# Mutational analysis of a minibinder against a SpoU-type RNA methyltransferase

The target was a Planctomycetia protein containing a SpoU-type tRNA/rRNA methyltransferase domain. Its binding site combined loops, a short strand and parts of two helices, with acidic residues surrounding exposed hydrophobic side chains. All structures and binding outcomes here were computed, and none was measured in an experiment.

Target sequence: MLAVPEMRSGVNLSRIMRAAGCLGITQLIVEGNRKADPKISRGAEEHLSIRQCRTLEPVIKKLADDNYPVIGLEQTTGSHNLFTFDFPKKCILLIGHERTGIPELQLKLCDAMVEIPVFGFPDSYNASTAAIMAMYEYCKQHS

Starting binder sequence: QSSAEAYYQALNRGWELYRAFLESDETYEEFEARARKIIEKELSPEQREIALAVIERRRKGAEER

Backbone model:
């Protein structure tokens, strides 16, 4: 299950939805009221189970209390390396905001933190790119 | 070590202990007692609460294994 914060544009959301559809990660929690652009998502949203919500925290907390481990994706010292992280089959992958990362209230809900190493320039990934790589690693482990 | 770095290290240590427990034949109660000793030995007082919270949140997952 993927939890997506409110994106600044439909481009990032639409790319995430297309990749999730292709990867068979069909359950999404999406913060805000932004809709996918079908030219980008290619209709993936029609095959996804999308829960839109005003804020992520109450929805994530209820699922966490119902035995969904929460795995935060954020670039920080002390996070697990995505290349070696062992994803639980049943989990929430929590995506950070494009510029500001995962808010403190959402960090308190996380059970583990994962980062994607950067070996070159620039020193950070776009939020949709990071989400897609993490979803791919999950599917590699569980397909 | 920064405050954020210390937080993430504590979080991930609690998670590592829980994941290792899932591969064991311990009961959750045996695991919790053992994990508390490890956490108290390895982590600062500030970090202990964070690591223990991860373990406590995962009780239901332990019952489902």

The 65-residue binder met the site with helices 1 and 3. Each variant was compared with the template, the best design up to that point. Residues belong to the binder unless assigned to the target.

## 1. Y8L and E64F

In helix 1, Y8 hydrogen-bonded to target E74 and lay against target T76, G78, L107 and M113. In helix 3, E64 hydrogen-bonded to target N67. Replacing both was predicted to impair binding. No reliable pose emerged, perhaps because neither hydrophobic replacement could form those bonds.

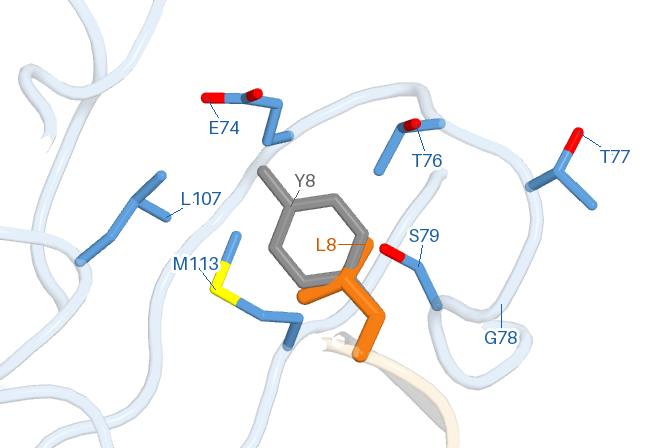
Y8L near target E74, T76 and M113, with the old side chain gray, the new one orange and target residues blue. Each close-up shows one of several predicted models, with close polar atoms joined by dashes; a bond that most other predictions lack is treated as absent in the text.

## 2. R19V and R58V

R19, in helix 1, formed a salt bridge and a backbone hydrogen bond with target D86. R58, in helix 3, paired with target D111 and hydrogen-bonded to target N67 and the A64 backbone. Computed binding fell sharply, leaving the pose uncertain. Valine lacks arginine's reach and charge, so either loss could have mattered.

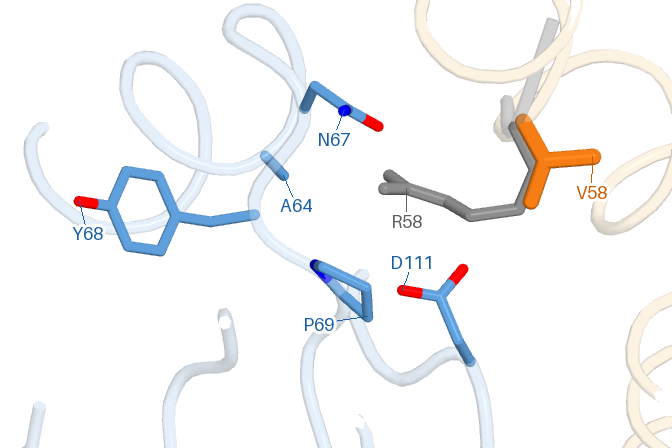
R58V overlaid on the template pose, near target A64, N67 and D111.

## 3. Y7E and R58Q

Y7, in helix 1, hydrogen-bonded to the backbone of target L107, while R58 bridged target A64, N67 and D111. The pair was predicted to impair binding severely, and the binder could not be placed with confidence. Glutamine cannot form a salt bridge, and E7 may have been repelled by target E104.

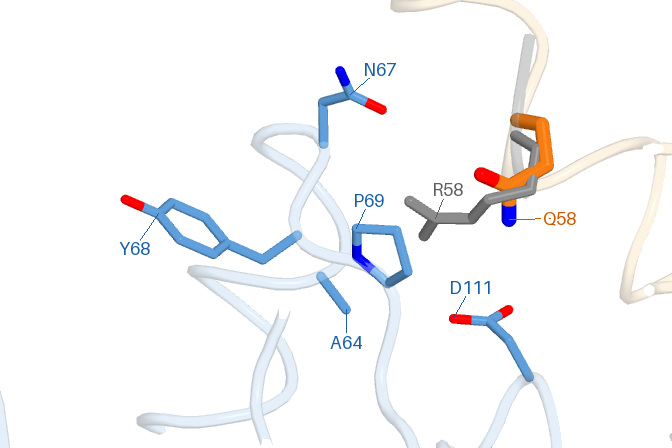
R58Q overlaid on the template pose, near target A64, N67 and D111.

## 4. E16D and K60R

E16, in helix 1, rested against target H80, and K60, in helix 3, only grazed target D65, D66 and N67. Computed binding was essentially unchanged, and the template was retained. D16 hydrogen-bonded to target H80, whereas R60 made no lasting contact. Preserving both charges probably explained the tolerance.

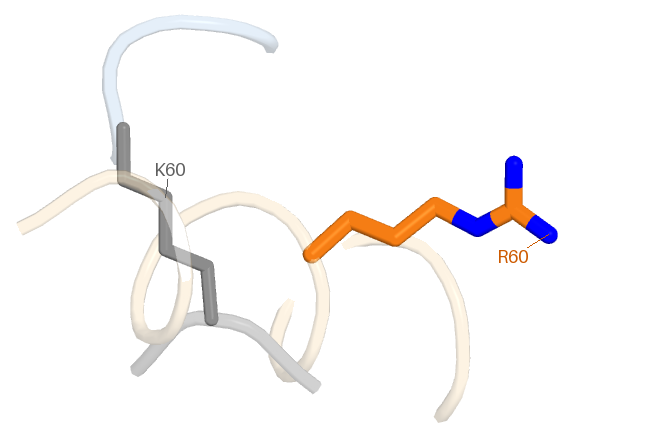
K60R with the old binder overlaid on the new pose and no target residue near enough to draw.

## 5. L11Y and R58V

L11, in helix 1, lay along target residues C110 to M113, and R58 engaged target D111 from helix 3. Computed binding went down steeply, with no dependable pose. Tyrosine may have crowded the strand, although R58V was shared with variant 2 and might alone have sufficed.

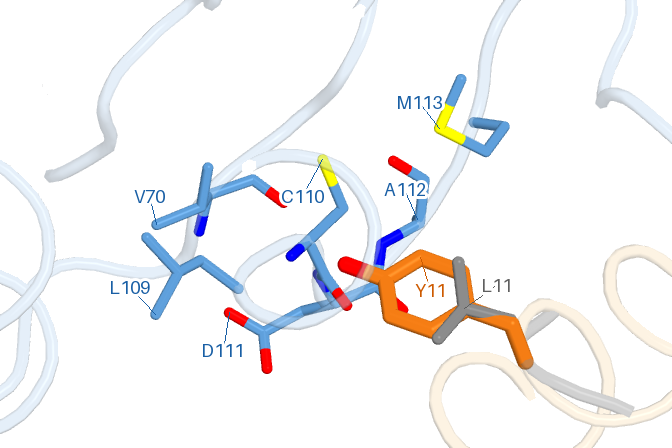
L11Y overlaid on the template pose, near target C110, D111, A112 and M113.

## 6. R19P and R58I

These mutations removed the arginines paired with target D86 and D111, respectively. A large loss of binding was predicted, and the pose was unresolved. Beyond the missing salt bridges, proline probably disturbed helix 1, since it cannot donate a backbone hydrogen bond.

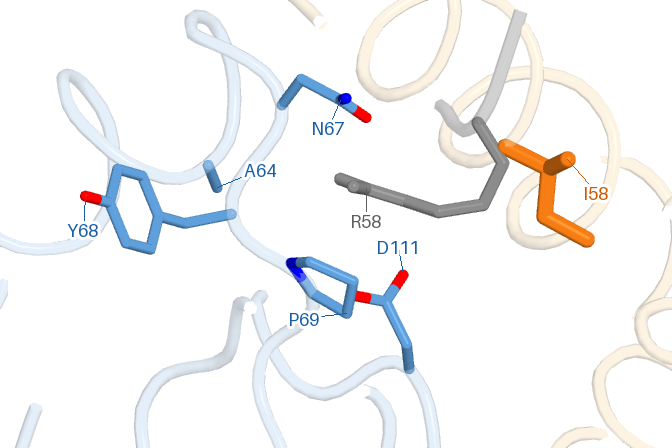
R58I overlaid on the template pose, near target N67, P69 and D111.

## 7. N12F and R57L

N12, in helix 1, hydrogen-bonded to the backbone at target G78 and M113. R57, in helix 3, bonded to the target C110 backbone and formed a second salt bridge with target D111. The variant was predicted to impair binding greatly and had no trustworthy pose. Nonpolar replacements presumably left these polar target groups without partners.

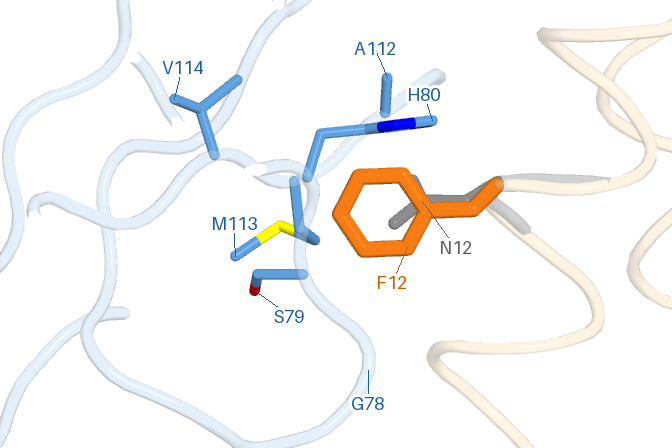
N12F overlaid on the template pose, near target G78, H80 and M113.

## 8. E5A and W15F

In helix 1, E5 touched target T77, and W15 covered target P69, I71, F85, P88, D111 and A112. Computed binding stayed about level, so neither mutation was adopted. A5 and F15 kept the same partners, although neighboring residues lost some packing on target H80 and M113. A smaller aromatic ring apparently sufficed for this largely hydrophobic patch.

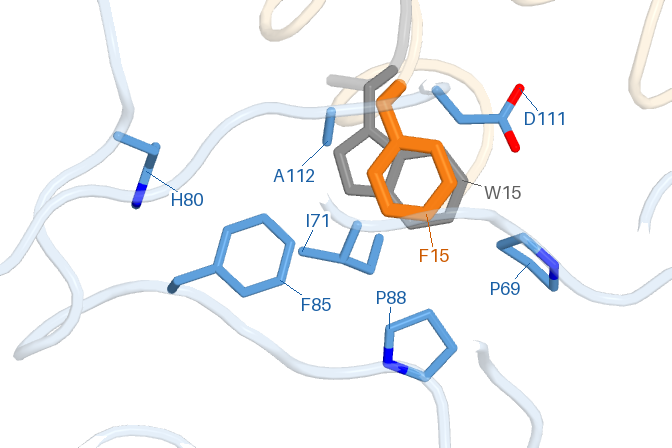
W15F among target P69, I71, F85 and P88.

## 9. E16Q and K60E

E16 contacted target H80, while K60 sat at the fringe of target D65, D66 and N67. Here, computed binding went down. Q16 lost steady contact, and E60 only brushed target D65 and N67. Unlike variant 4, this pair altered both charges, possibly weakening attraction to the histidine or introducing repulsion near the aspartates.

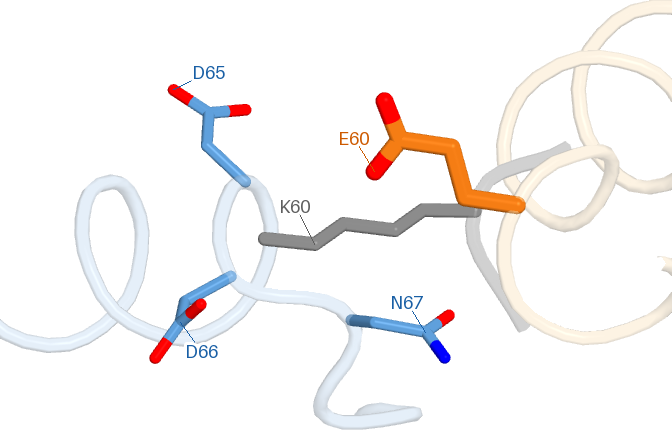
K60E beside target D65, D66 and N67.

## 10. N12H and W15I

N12 bonded to the target backbone at G78 and M113, and W15 covered the patch around target F85. Changing both was predicted to impair binding substantially, and no convincing pose was found. Histidine may have missed asparagine's bonding geometry, or isoleucine may have covered too little of the patch.

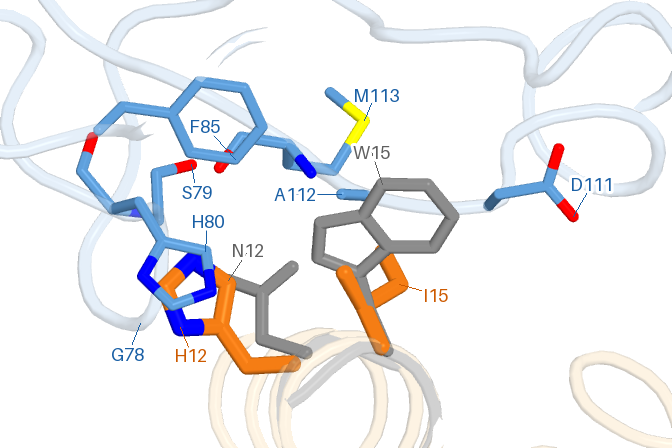
W15I and N12H overlaid on the template pose, near target G78, H80, F85 and M113.

## 11. A4R and G61A

A4, early in helix 1, had no persistent target contact, and the backbone of G61, in helix 3, hydrogen-bonded to target N67. The mutations were predicted to improve binding, and both entered the template. R4 formed a salt bridge with target E74, while A61 packed against target D65 and N67. The added charge pair, the extra packing or alanine's greater helix propensity could each have contributed.

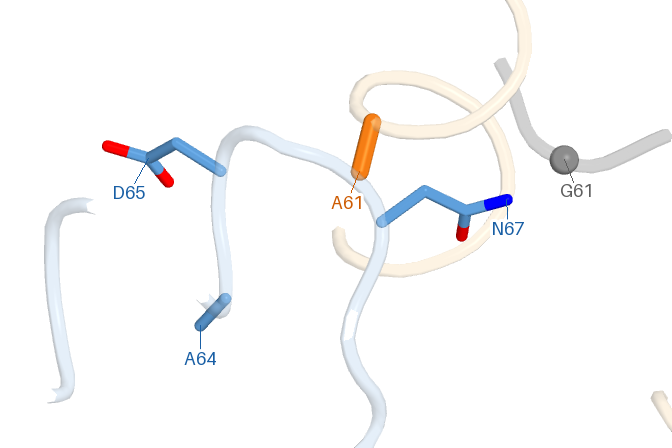
G61A near target A64, D65 and N67, with the old binder overlaid on the new pose.

## 12. A61G and E64K

In the new template, A61 contacted target D65 and N67, and E64 scarcely reached target D65. Computed binding dropped markedly. G61 only skimmed target N67, K64 found no stable partner, and E16 lost a hydrogen bond to target H80. Losing alanine's packing may have contributed, but these modest changes did not fully explain the drop.

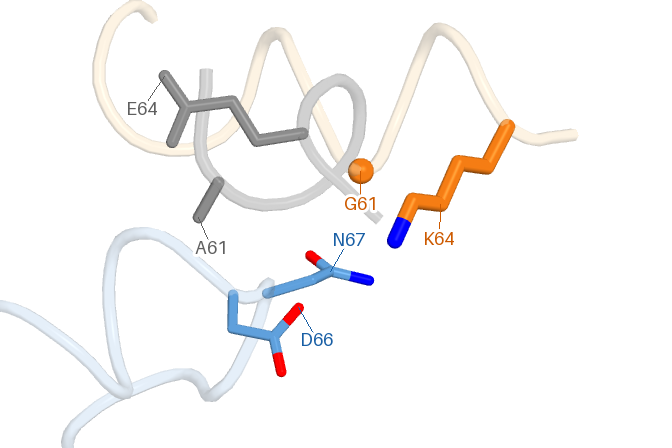
A61G and E64K near target D66 and N67, with the old binder overlaid on the new pose.

## 13. Y8F and R57M

Y8 donated a hydrogen bond to target E74, and R57 engaged target C110 and D111. Computed binding declined steeply, and the pose became unreliable. Both replacements kept much of the original bulk but lacked the polar ends, suggesting that shape alone was insufficient at one or both positions.

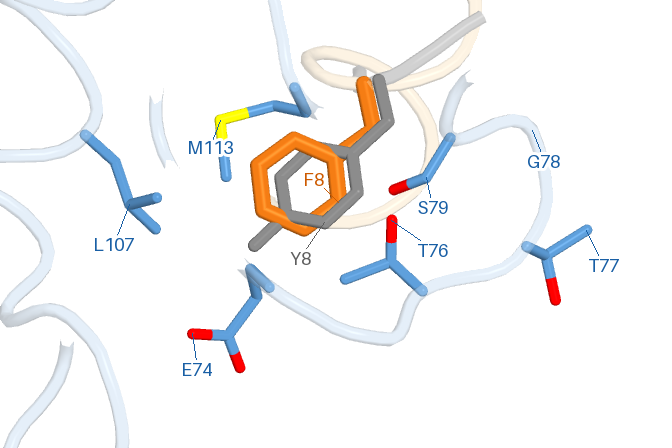
Y8F near target E74, T76, L107 and M113.

## 14. Y8H and E64R

Y8 bonded to target E74 and packed between the adjoining target loop and M113, while E64 made only marginal contact with target D65. Computed binding went up, and this variant became the template. H8 packed against target E74 and M113, and R64 formed a salt bridge with target D65. That charge pairing may have helped, although K64 had not achieved it and the effect of H8 was not isolated.

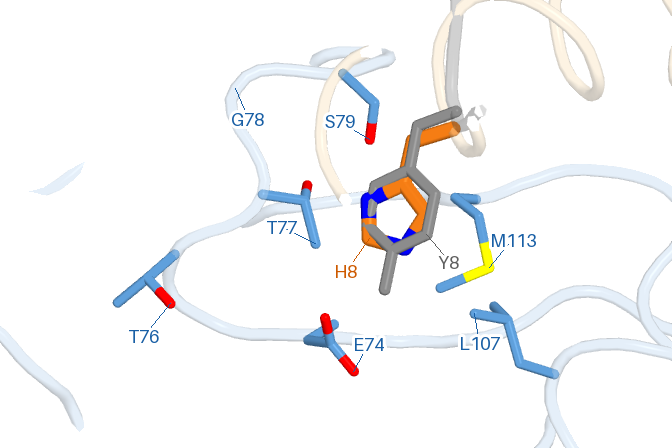
Y8H near target E74, T76, S79 and M113.

## 15. Y7Q and L11I

Y7 now lay against target L107, and L11 against target C110 and M113. This pair was predicted to improve binding and was carried forward. Q7 kept the packing and added a hydrogen bond to target E104, while I11 contacted target L107, D111, A112 and M113. R4 and E5 also gained packing, suggesting that the start of helix 1 sat more snugly.

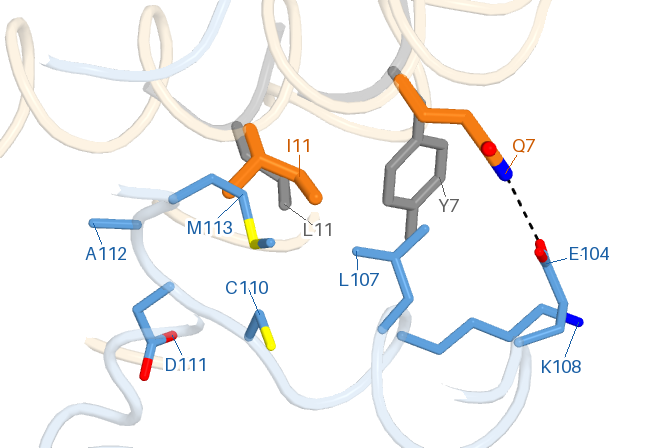
L11I and Y7Q near target E104, L107, A112 and M113.

## 16. Q7Y and A61I

Q7 hydrogen-bonded to target E104 and touched target L107, while A61 rested on target N67. Computed binding decreased greatly. Y7 and I61 retained the packing partners, but the hydrogen bond disappeared, as did a salt bridge from R4 to target E104. The bulkier residues may have shifted the binder away from that glutamate.

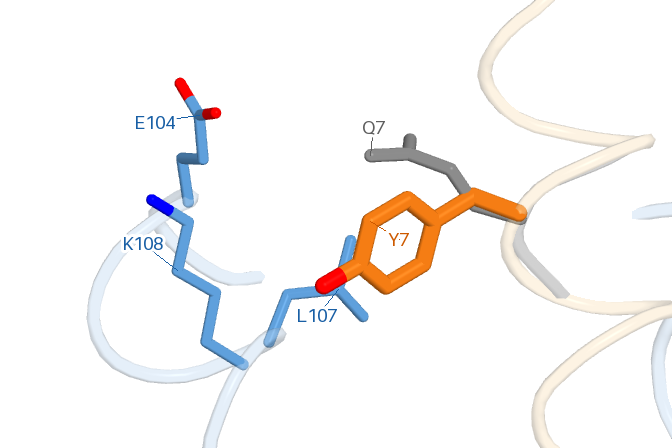
Q7Y near target E104, L107 and K108.

## 17. E5H and Q7M

E5 lay against target T76 and T77, and Q7 engaged target E104 and L107. The variant was predicted to impair binding. H5 gained hydrogen bonds to target T77 and the G78 backbone, but M7 kept only the packing, and R4 again lost target E104. The lost polar contacts plausibly outweighed the new ones.

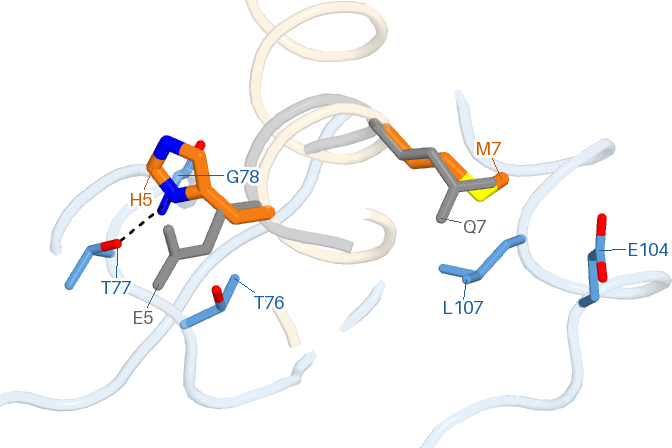
E5H and Q7M near target T77, G78, E104 and L107.

## 18. H8R and R58Y

In this template, H8 hydrogen-bonded to target E74 and S79, and R58 still linked target A64, N67 and D111. Computed binding went down sharply, without a credible pose. Arginine may have been too long for the space at position 8, and tyrosine could not replace the charge at 58.

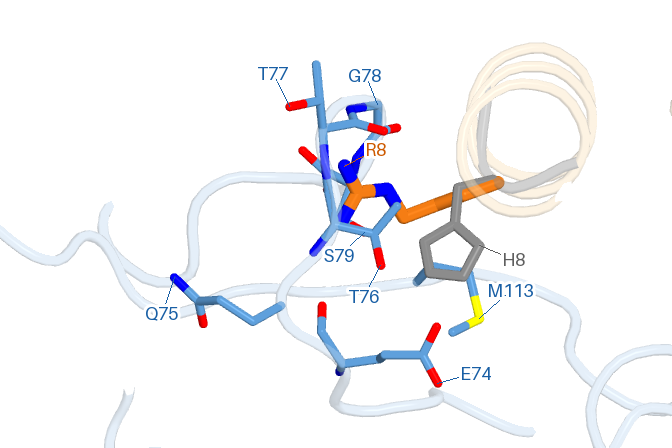
H8R overlaid on the template pose, near target E74, T76, S79 and M113.

## Best design and target preferences

Variant 15 was the best overall, carrying A4R, Y7Q, Y8H, L11I, G61A and E64R. It had a confidently modelled interface and was predicted to bind far better than the starting design.

Final binder sequence: QSSREAQHQAINRGWELYRAFLESDETYEEFEARARKIIEKELSPEQREIALAVIERRRKAAERR

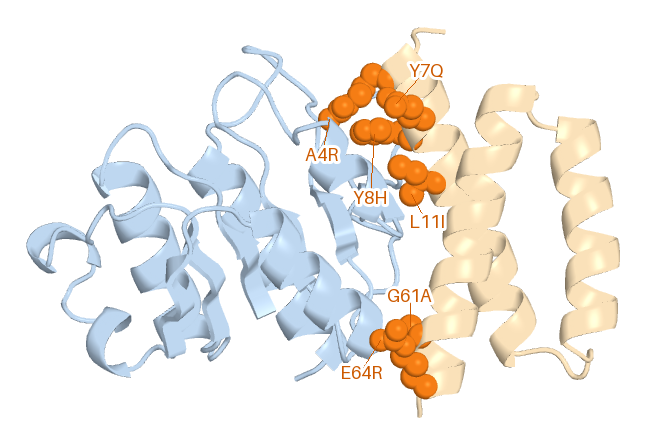
The final complex, with the target pale blue, the binder pale orange and mutated side chains as orange spheres.

The predictions favored a hydrophobic center flanked by partners for the target's acidic residues. The center comprised isoleucine at 11, against target L107 and M113, and an aromatic residue at 15, over target P69, F85 and P88. Around it, they favored R4 for target E74 and E104, Q7 for target E104, a polar ring such as H8 for target E74, and N12 for the target backbone. An acidic residue at 16 suited target H80.

On helix 3, the predictions favored R57 and R58 around target D111, and alanine at 61 beside target N67. Arginine at 64 was also retained, though it was not a steady contact in the final model. Because all mutations were paired, these individual assignments remained inferences. The changes to avoid were any tested replacement of R58, nonpolar residues at 7, 8, 12 or 57, proline within helix 1, and probably added negative charge near target D65 or E104.